Scientist: One residue stands out at this site: a lone arginine, the only positive charge on a surface crowded with acids and greasy strand residues. The target is a metallopeptidase-family protein from Bacillota, possibly one domain of it.
Target sequence: MDFPSIERINEILDELAEELPPIFFEKLNLGIVLLDEMKRHPASQGDDLWILGEYTRGPIGNGIRLYYLSLKTVFNRLDEQSLVEKLRGVLRHEFRHHLEFLSGERGLEIEDEAFLKAYQNRKRPK
The binder is an antibody Fv, numbered sequentially along each chain.
Starting heavy and light chains: VH: QVQLKESGPGLVAPSQSLSITCTVSGFSQRSGAVNWVRQPPGKGLEWLGMINVLDDTYYNSALKSRLSISKDNSKSQVFLKMNSLHTDDTARYYCARIGAVLRYYWGQGTTLTVSS VL: DIQMTQSPASLSASVGETVTITCRASGNIDDYLAWYQQKQGKSPQLLVYYAKNLADGVPSRFSGSGSGTQYSLKINSLQPEDFGSYYCQHYSLSSWTFGGGTKLEIK

Computed backbone of the complex, before any changes:
């Protein structure tokens, strides 16, 4: 079973991104890019540990990078349905980092304005 | 398949307003952004602005005071409005989509002539 | 606002030659750069995304390179269908900026 082309993986990722609520894309101005590259994990002791995706933050914005050749190396034996589920997991893992970023910004706003009141309400005896 | 098609008035008098519609077909309505770009005859591409999935709008700073971008998701349409037209606004106007997964789609463009 | 300076503005070359078009960004754009080809009377067509990645169906004689603020498009062994205009573009989901363009003409 041949691993899908980069164009087919791009199509799958586009569909997976459409599953997410629009608010998840707040401040993700660099979007999601699928690179025709592979990225070895720094702790790799050979060809045994690969970075599939990463979340980036920087002066020009926030984005998600996915590595096509890393995905191909790790997932080369899956049927397409199983591959879609793995890709969903990879993409959502990177979005978890983005949501943590968004939560950090909102947490500061909440602390400055209303966080203590909401926090005190959650601490009421149950 | 994602497709974009621009429609507009073709010919408008100076000082009037422009309204161009981009009709988006296909499946990518919940992520990414729709952009407006123009190209005067024989000249380069000029970005005008965009509207994203959250209805945030961004504009070319040189043109910002004259531009408005809006959308109607129920009709899969994005609108460009430009006020106070000059003959220098004569150009081919394109809408273009970039998805959240950075894939690009361009319309064929529609020509606007501003002439008295 | 990022500005893109593209050079040369025009370029004459013969079939079989190799040409290079350059773009300089006014600040670091971290490879968020695309290259487009535009034939007379047609919409722009994507050639390269994220500085170095060929779009689907683009011949391997095209290649993108560069990083930071300096980027190039190289066309090896120029073919008759390669003549037209070329644009670089910095892109994001909040702004686009085009270079001034390069007209590539047959010598």
What holds them together?

Colleague: That arginine is R65, which meets light D30 and Y50. Heavy R97 and R103 pair with target acids E18, E7 and D14, while heavy A100 and L102 bond backbone to backbone with strand residue I32. All of this, structures and binding effects alike, is computed and awaits experimental confirmation.

Scientist: First variant: heavy R97→F + light Y32→S. R97, in CDR-H3, forms a salt bridge with E18; Y32, in CDR-L1, lies against L30 and I60. Statement: this pair would impair recognition of the target. True?

Colleague: Not true; predicted recognition stays about level, and the starting design remains the current lead. F97 finds no lasting partner and S32 only grazes L30 and I60. Perhaps neither lost contact matters much, or the two effects offset each other.

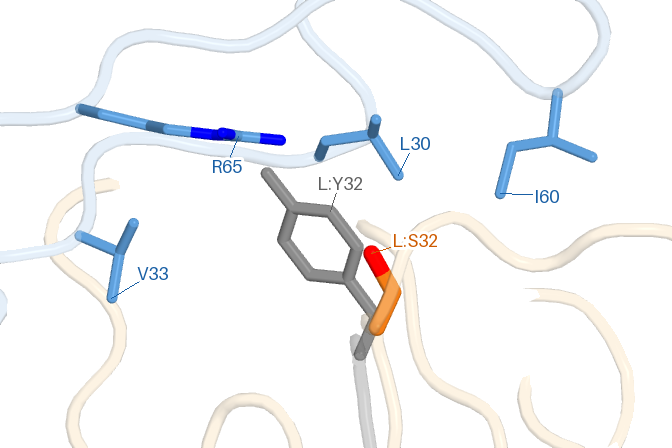
Light Y32→S, with the old side chain gray, the new one orange, and target residues L30, V33, I60 and R65 blue. These views use one predicted model apiece and draw its polar contacts as dashes; the text goes by what most predictions agree on, which may be fewer bonds.

Scientist: Next, heavy S28→N + heavy L102→V + light L93→K. S28, in CDR-H1, lightly touches D14 and E18. L102 pairs with I32 and covers V33. L93, in CDR-L3, pairs backbone to backbone with N29 and rests on it. Is this something I'd regret ordering, binding-wise?

Colleague: Probably; predicted binding is far worse, so the lead stands. The model settles on no trustworthy arrangement, so there are no new contacts to read. Swapping greasy L93 for a charged lysine is one plausible culprit, but three substitutions arrive together.

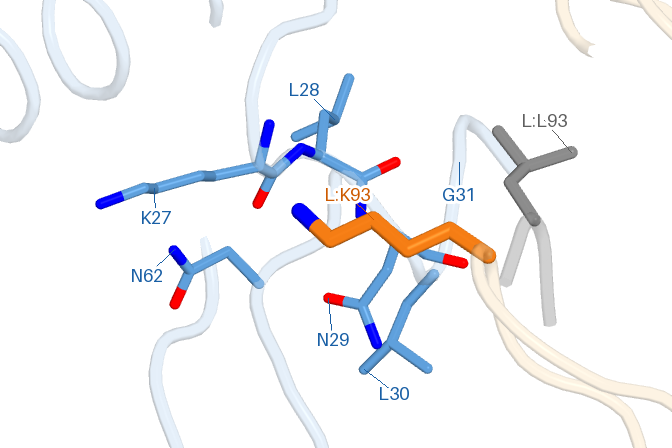
Light L93→K laid onto the earlier design's pose, near target residues L28, N29, L30 and G31.

Scientist: Now heavy R30→K + light S94→D. R30, in CDR-H1, bonds to E18 through its backbone and to E18's backbone through its side chain. S94, in CDR-L3, grazes N29. Does the variant weaken or strengthen association with the target?

Colleague: Strengthens it, by prediction, and both substitutions carry forward in the new lead. Yet K30 only brushes E18, and D94 still just grazes N29. Elsewhere, light K52 gains a salt bridge with E37. The direct contacts don't clearly explain the gain.

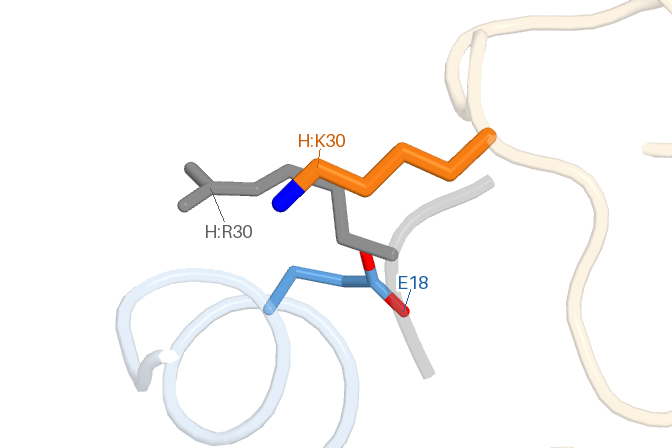
Heavy R30→K, with the old binder laid onto the new pose, beside target residue E18.

Scientist: Heavy V101→I + heavy L102→F + light L93→N + light D94→S. V101, in CDR-H3, sits against L13, D14 and I32; L102 now rests on G31; L93 holds N29, which D94 grazes. Statement: this variant would impair recognition. True?

Colleague: True; predicted recognition is far poorer, and the lead is unchanged. Again no reliable pose emerges. Bulkier side chains at 101 and 102 may crowd the strand, and polar N93 gives up a greasy contact, but the model can't separate them.

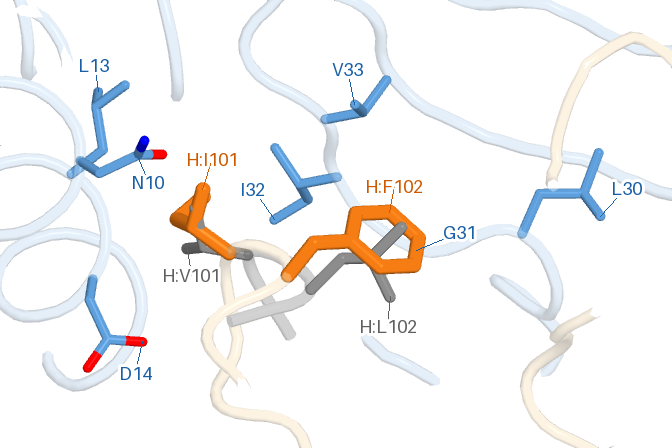
Heavy V101→I and L102→F, near target residues L13, D14, G31, I32 and V33.

Scientist: Heavy V53→H + heavy A100→I. V53, in CDR-H2, touches P22; A100, in CDR-H3, meets F25 and pairs with I32's backbone. Would I regret ordering this one?

Colleague: No; predicted binding improves, and both substitutions join the lead. H53 bonds to P22's backbone and covers P22 and F25. I100 keeps the I32 pairing and reaches L28 as well as F25. The larger greasy side chain likely suits that pocket, though H53 may share the credit.

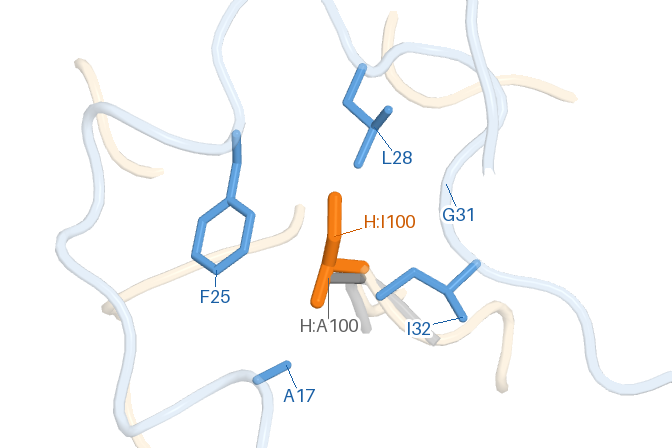
Heavy A100→I, near target residues A17, F25, L28, G31 and I32.

Scientist: Heavy I100→K + light Y49→S + light N53→V. I100 has the contacts you just described. Y49, a framework residue, covers V33 and bonds to L34's backbone; N53, in CDR-L2, bonds to D36's backbone. Weaker or stronger association?

Colleague: Weaker, and by a large predicted margin; the lead holds. K100 gains a salt bridge with E18 and keeps F25 and the I32 pairing, but loses L28. S49 loses its contacts, V53 merely skims L34 and L35, and L102 gains V33. The new salt bridge apparently doesn't repay the lost contacts.

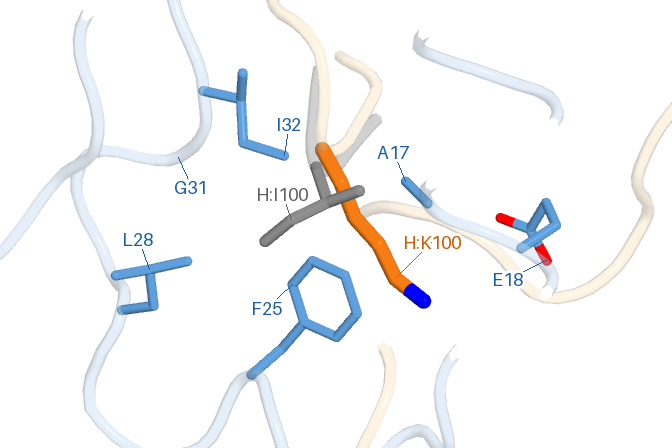
Heavy I100→K, near target residues E18, F25, L28 and I32.

Scientist: Heavy R103→V + light Y49→I. R103, in CDR-H3, forms a salt bridge with D14 and lies on N10; Y49 still holds V33 and L34. Statement: the variant would impair recognition. True?

Colleague: True, and the predicted drop is large, so the lead stays. V103 keeps only N10, and I49 hardly reaches V33 or L34. Heavy S31 gains a bond to D14, but H53 loses P22 and I100 loses L28. Valine can't answer D14's charge, a likely part of the problem.

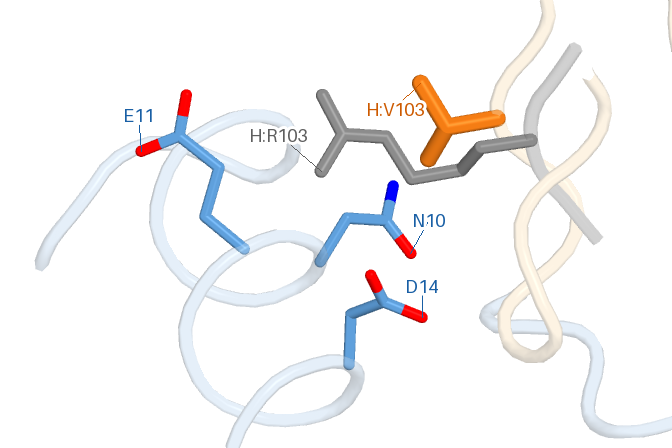
Heavy R103→V, near target residues N10, E11 and D14.

Scientist: Heavy Y104→F + light N53→L + light S92→N. Y104, in CDR-H3, has no lasting target contact. N53 bonds to D36's backbone; S92, in CDR-L3, grazes N29 and L30. Regrettable to order?

Colleague: Not by prediction: binding improves, and all three carry forward. L53 trades its hydrogen bond for contact with L35 and D36, while F104 and N92 change little directly. I100 reaches G31 and light Y32 bonds to L30's backbone, though Y49 loses V33 and L34. Leucine against greasy L35 is a plausible contributor, not a proven one.

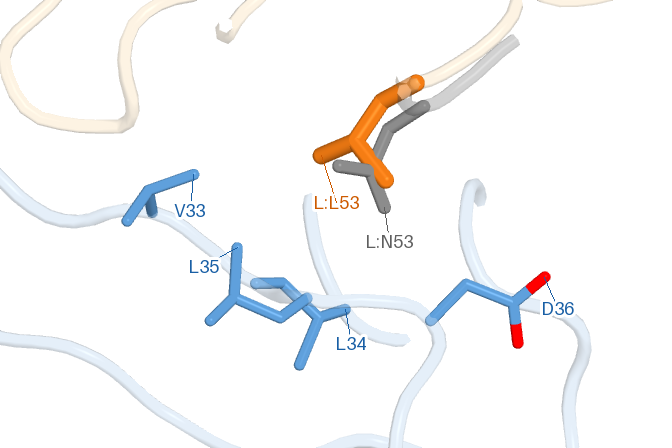
Light N53→L, near target residues V33, L34, L35 and D36.

Scientist: Heavy S28→N + heavy R103→Y. S28 now bonds to E18 and rests on it; R103 forms salt bridges with E7 and D14. Does this weaken or strengthen association?

Colleague: Weakens it, plainly, in the predictions; the lead remains. N28 only skims E18 and Y103 finds no steady partner, although light Y32 gains V33. Losing a positive charge between two acids is the likelier cause, with N28 a possible accomplice.

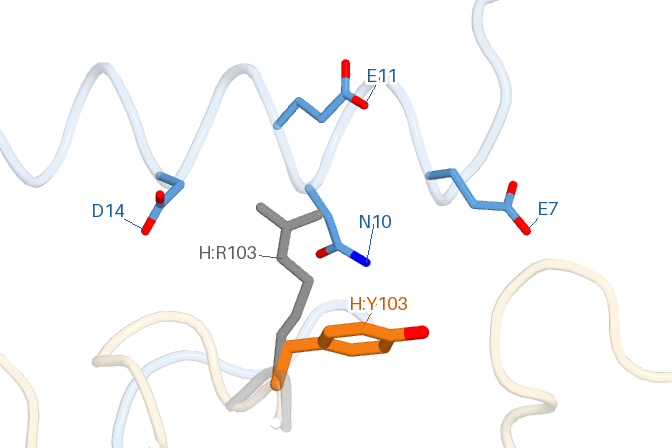
Heavy R103→Y, near target residues E7, N10, E11 and D14.

Scientist: Light Y49→F + light N92→D. In the current lead Y49 only grazes N10, and N92 grazes N29 and L30. Statement: this pair would impair recognition. True?

Colleague: True; predicted recognition is far worse, and the lead is kept. The model offers no dependable pose. Such slight starting contacts don't explain so large a drop.

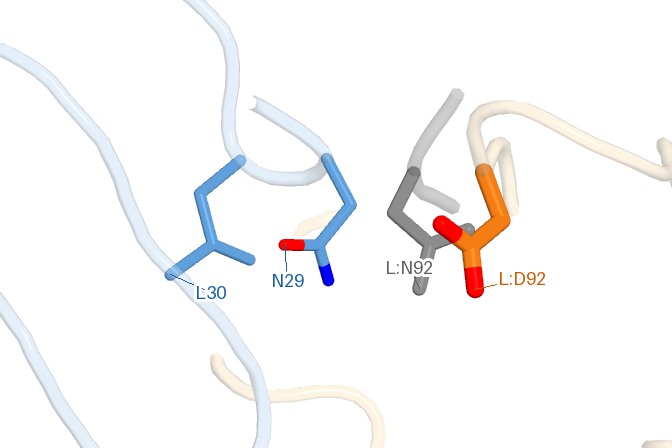
Light N92→D, near target residues N29 and L30.

Scientist: Heavy S31→G + light Y50→F. S31, in CDR-H1, rests on F25; Y50, in CDR-L2, covers V33 and L35 and bonds to R65. Would I regret it?

Colleague: Not really; predicted binding is about unchanged, and the lead stays. G31 just brushes E18 and F25, I100 loses G31 on the target, and F50 gives up the R65 bond but keeps V33 and L35. The retained aromatic contact may be what counts at position 50.

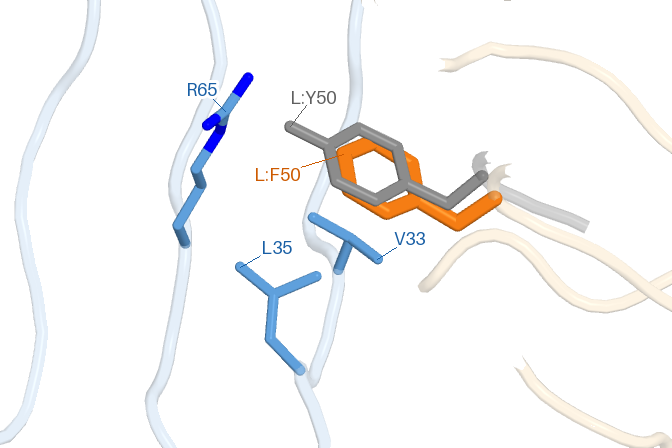
Light Y50→F, near target residues V33, L35 and R65.

Scientist: Heavy K30→R + heavy Y58→N + light N92→D + light L93→M. K30 now bonds to E18's backbone and touches E18 and P22. Y58, in CDR-H2, contacts nothing lasting; N92 grazes N29 and L30; L93 pairs with N29. Weaker or stronger?

Colleague: Neither; the prediction is about level, and the lead is retained. R30 bonds to the backbones of E18 and L20 and touches P22, D92 bonds to N29, M93 keeps L93's contacts, and N58 adds none. Like replaces like at 30 and 93, which may explain the tie. N92→D being tolerated here also shifts suspicion for the previous failure towards Y49→F.

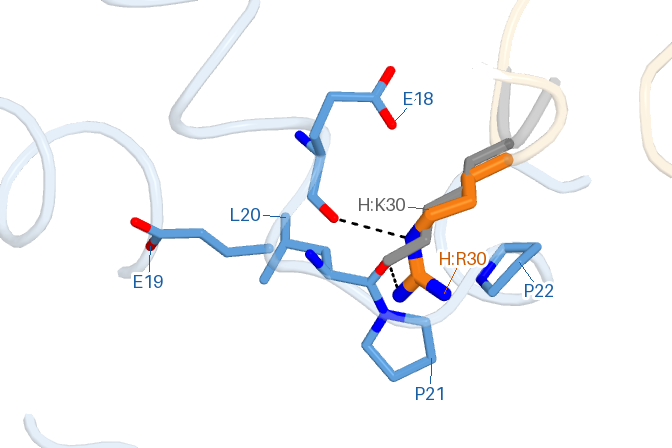
Heavy K30→R, near target residues E18, E19, L20, P21 and P22.

Scientist: Heavy V34→N + heavy D55→G + heavy G99→K + light K52→S. V34, D55 and G99, in CDR-H1, H2 and H3, have no lasting contacts; K52, in CDR-L2, skims E37. Statement: this variant would impair recognition. True?

Colleague: Not true; predicted recognition improves, and all four enter the lead. K99 forms a salt bridge with D14, and light D94 bonds to N29. N34, G55 and S52 touch nothing lasting. In exchange, R103 loses E7, and I100 loses its side-chain contacts with G31 and I32. A new positive charge beside D14 is the clearest candidate, but not an isolated one.

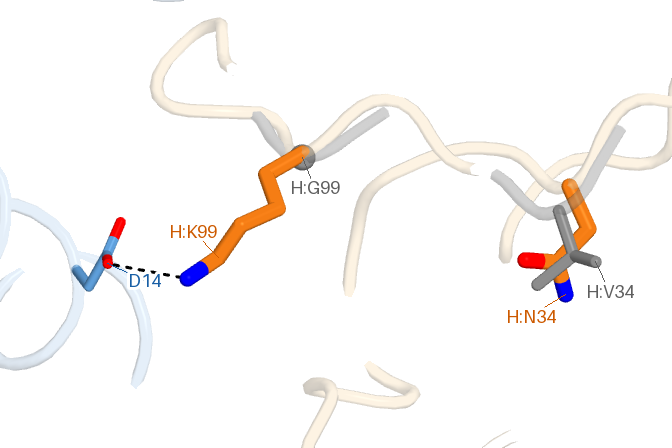
Heavy G99→K and V34→N, near target residue D14.

Scientist: Heavy K99→P + light Y32→A + light L93→V. K99 pairs with D14, Y32 rests on L30, and L93 holds N29. Is this one to regret?

Colleague: Probably; predicted binding is far worse, and the lead stands. P99 loses D14, A32 only skims L30 and I60, and V93 touches N29 without the backbone bond. L102 loses G31 and D94 its N29 bond; I100 regaining I32 and light D30 reaching P59 don't compensate. The lost charge pairing probably contributes.

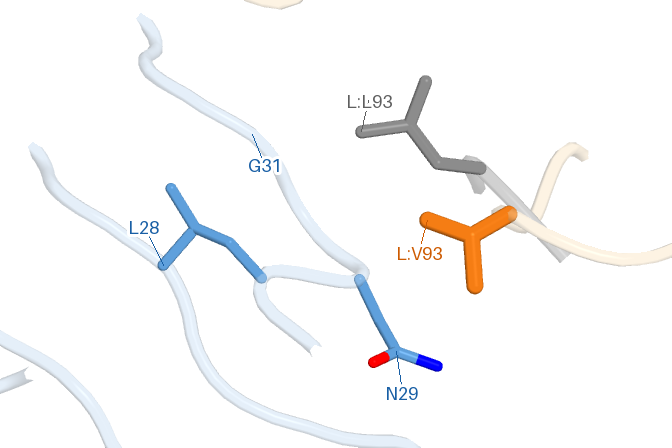
Light L93→V, near target residues L28, N29 and G31.

Scientist: So which design finishes best?

Colleague: The lead from the K99 variant, predicted to bind far better than the start.
Final heavy and light chains: VH: QVQLKESGPGLVAPSQSLSITCTVSGFSQKSGANNWVRQPPGKGLEWLGMINHLGDTYYNSALKSRLSISKDNSKSQVFLKMNSLHTDDTARYYCARIKIVLRFYWGQGTTLTVSS VL: DIQMTQSPASLSASVGETVTITCRASGNIDDYLAWYQQKQGKSPQLLVYYASLLADGVPSRFSGSGSGTQYSLKINSLQPEDFGSYYCQHYNLDSWTFGGGTKLEIK

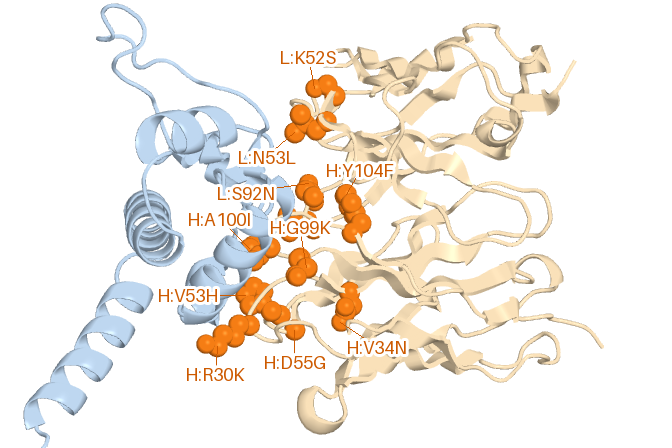
The whole final complex, target pale blue and binder pale orange, with side chains that differ from the start as orange spheres.

Scientist: What does this target want from a binder?

Colleague: The predictions favor positive charge facing the acidic helix: heavy K99 and R103 near D14, and lysine or arginine at heavy 30 near E18. They favor greasy side chains along the strand and its loop: heavy I100 against F25 and L28, heavy V101 and L102 around I32, light L53 on L35. Light 93 accepts leucine or methionine beside N29, while lysine, asparagine and valine all appear in failing variants. Heavy H53 suits P22.

I'd keep light Y49, since serine, isoleucine and phenylalanine each coincide with a large predicted loss, though always alongside other substitutions. Light Y50 can apparently become phenylalanine, and heavy S31 glycine. Avoid removing charge at heavy 103 or putting it at heavy 100, and be wary of asparagine at heavy 28. Most substitutions travel in groups, so these are leads to test singly, not settled rules.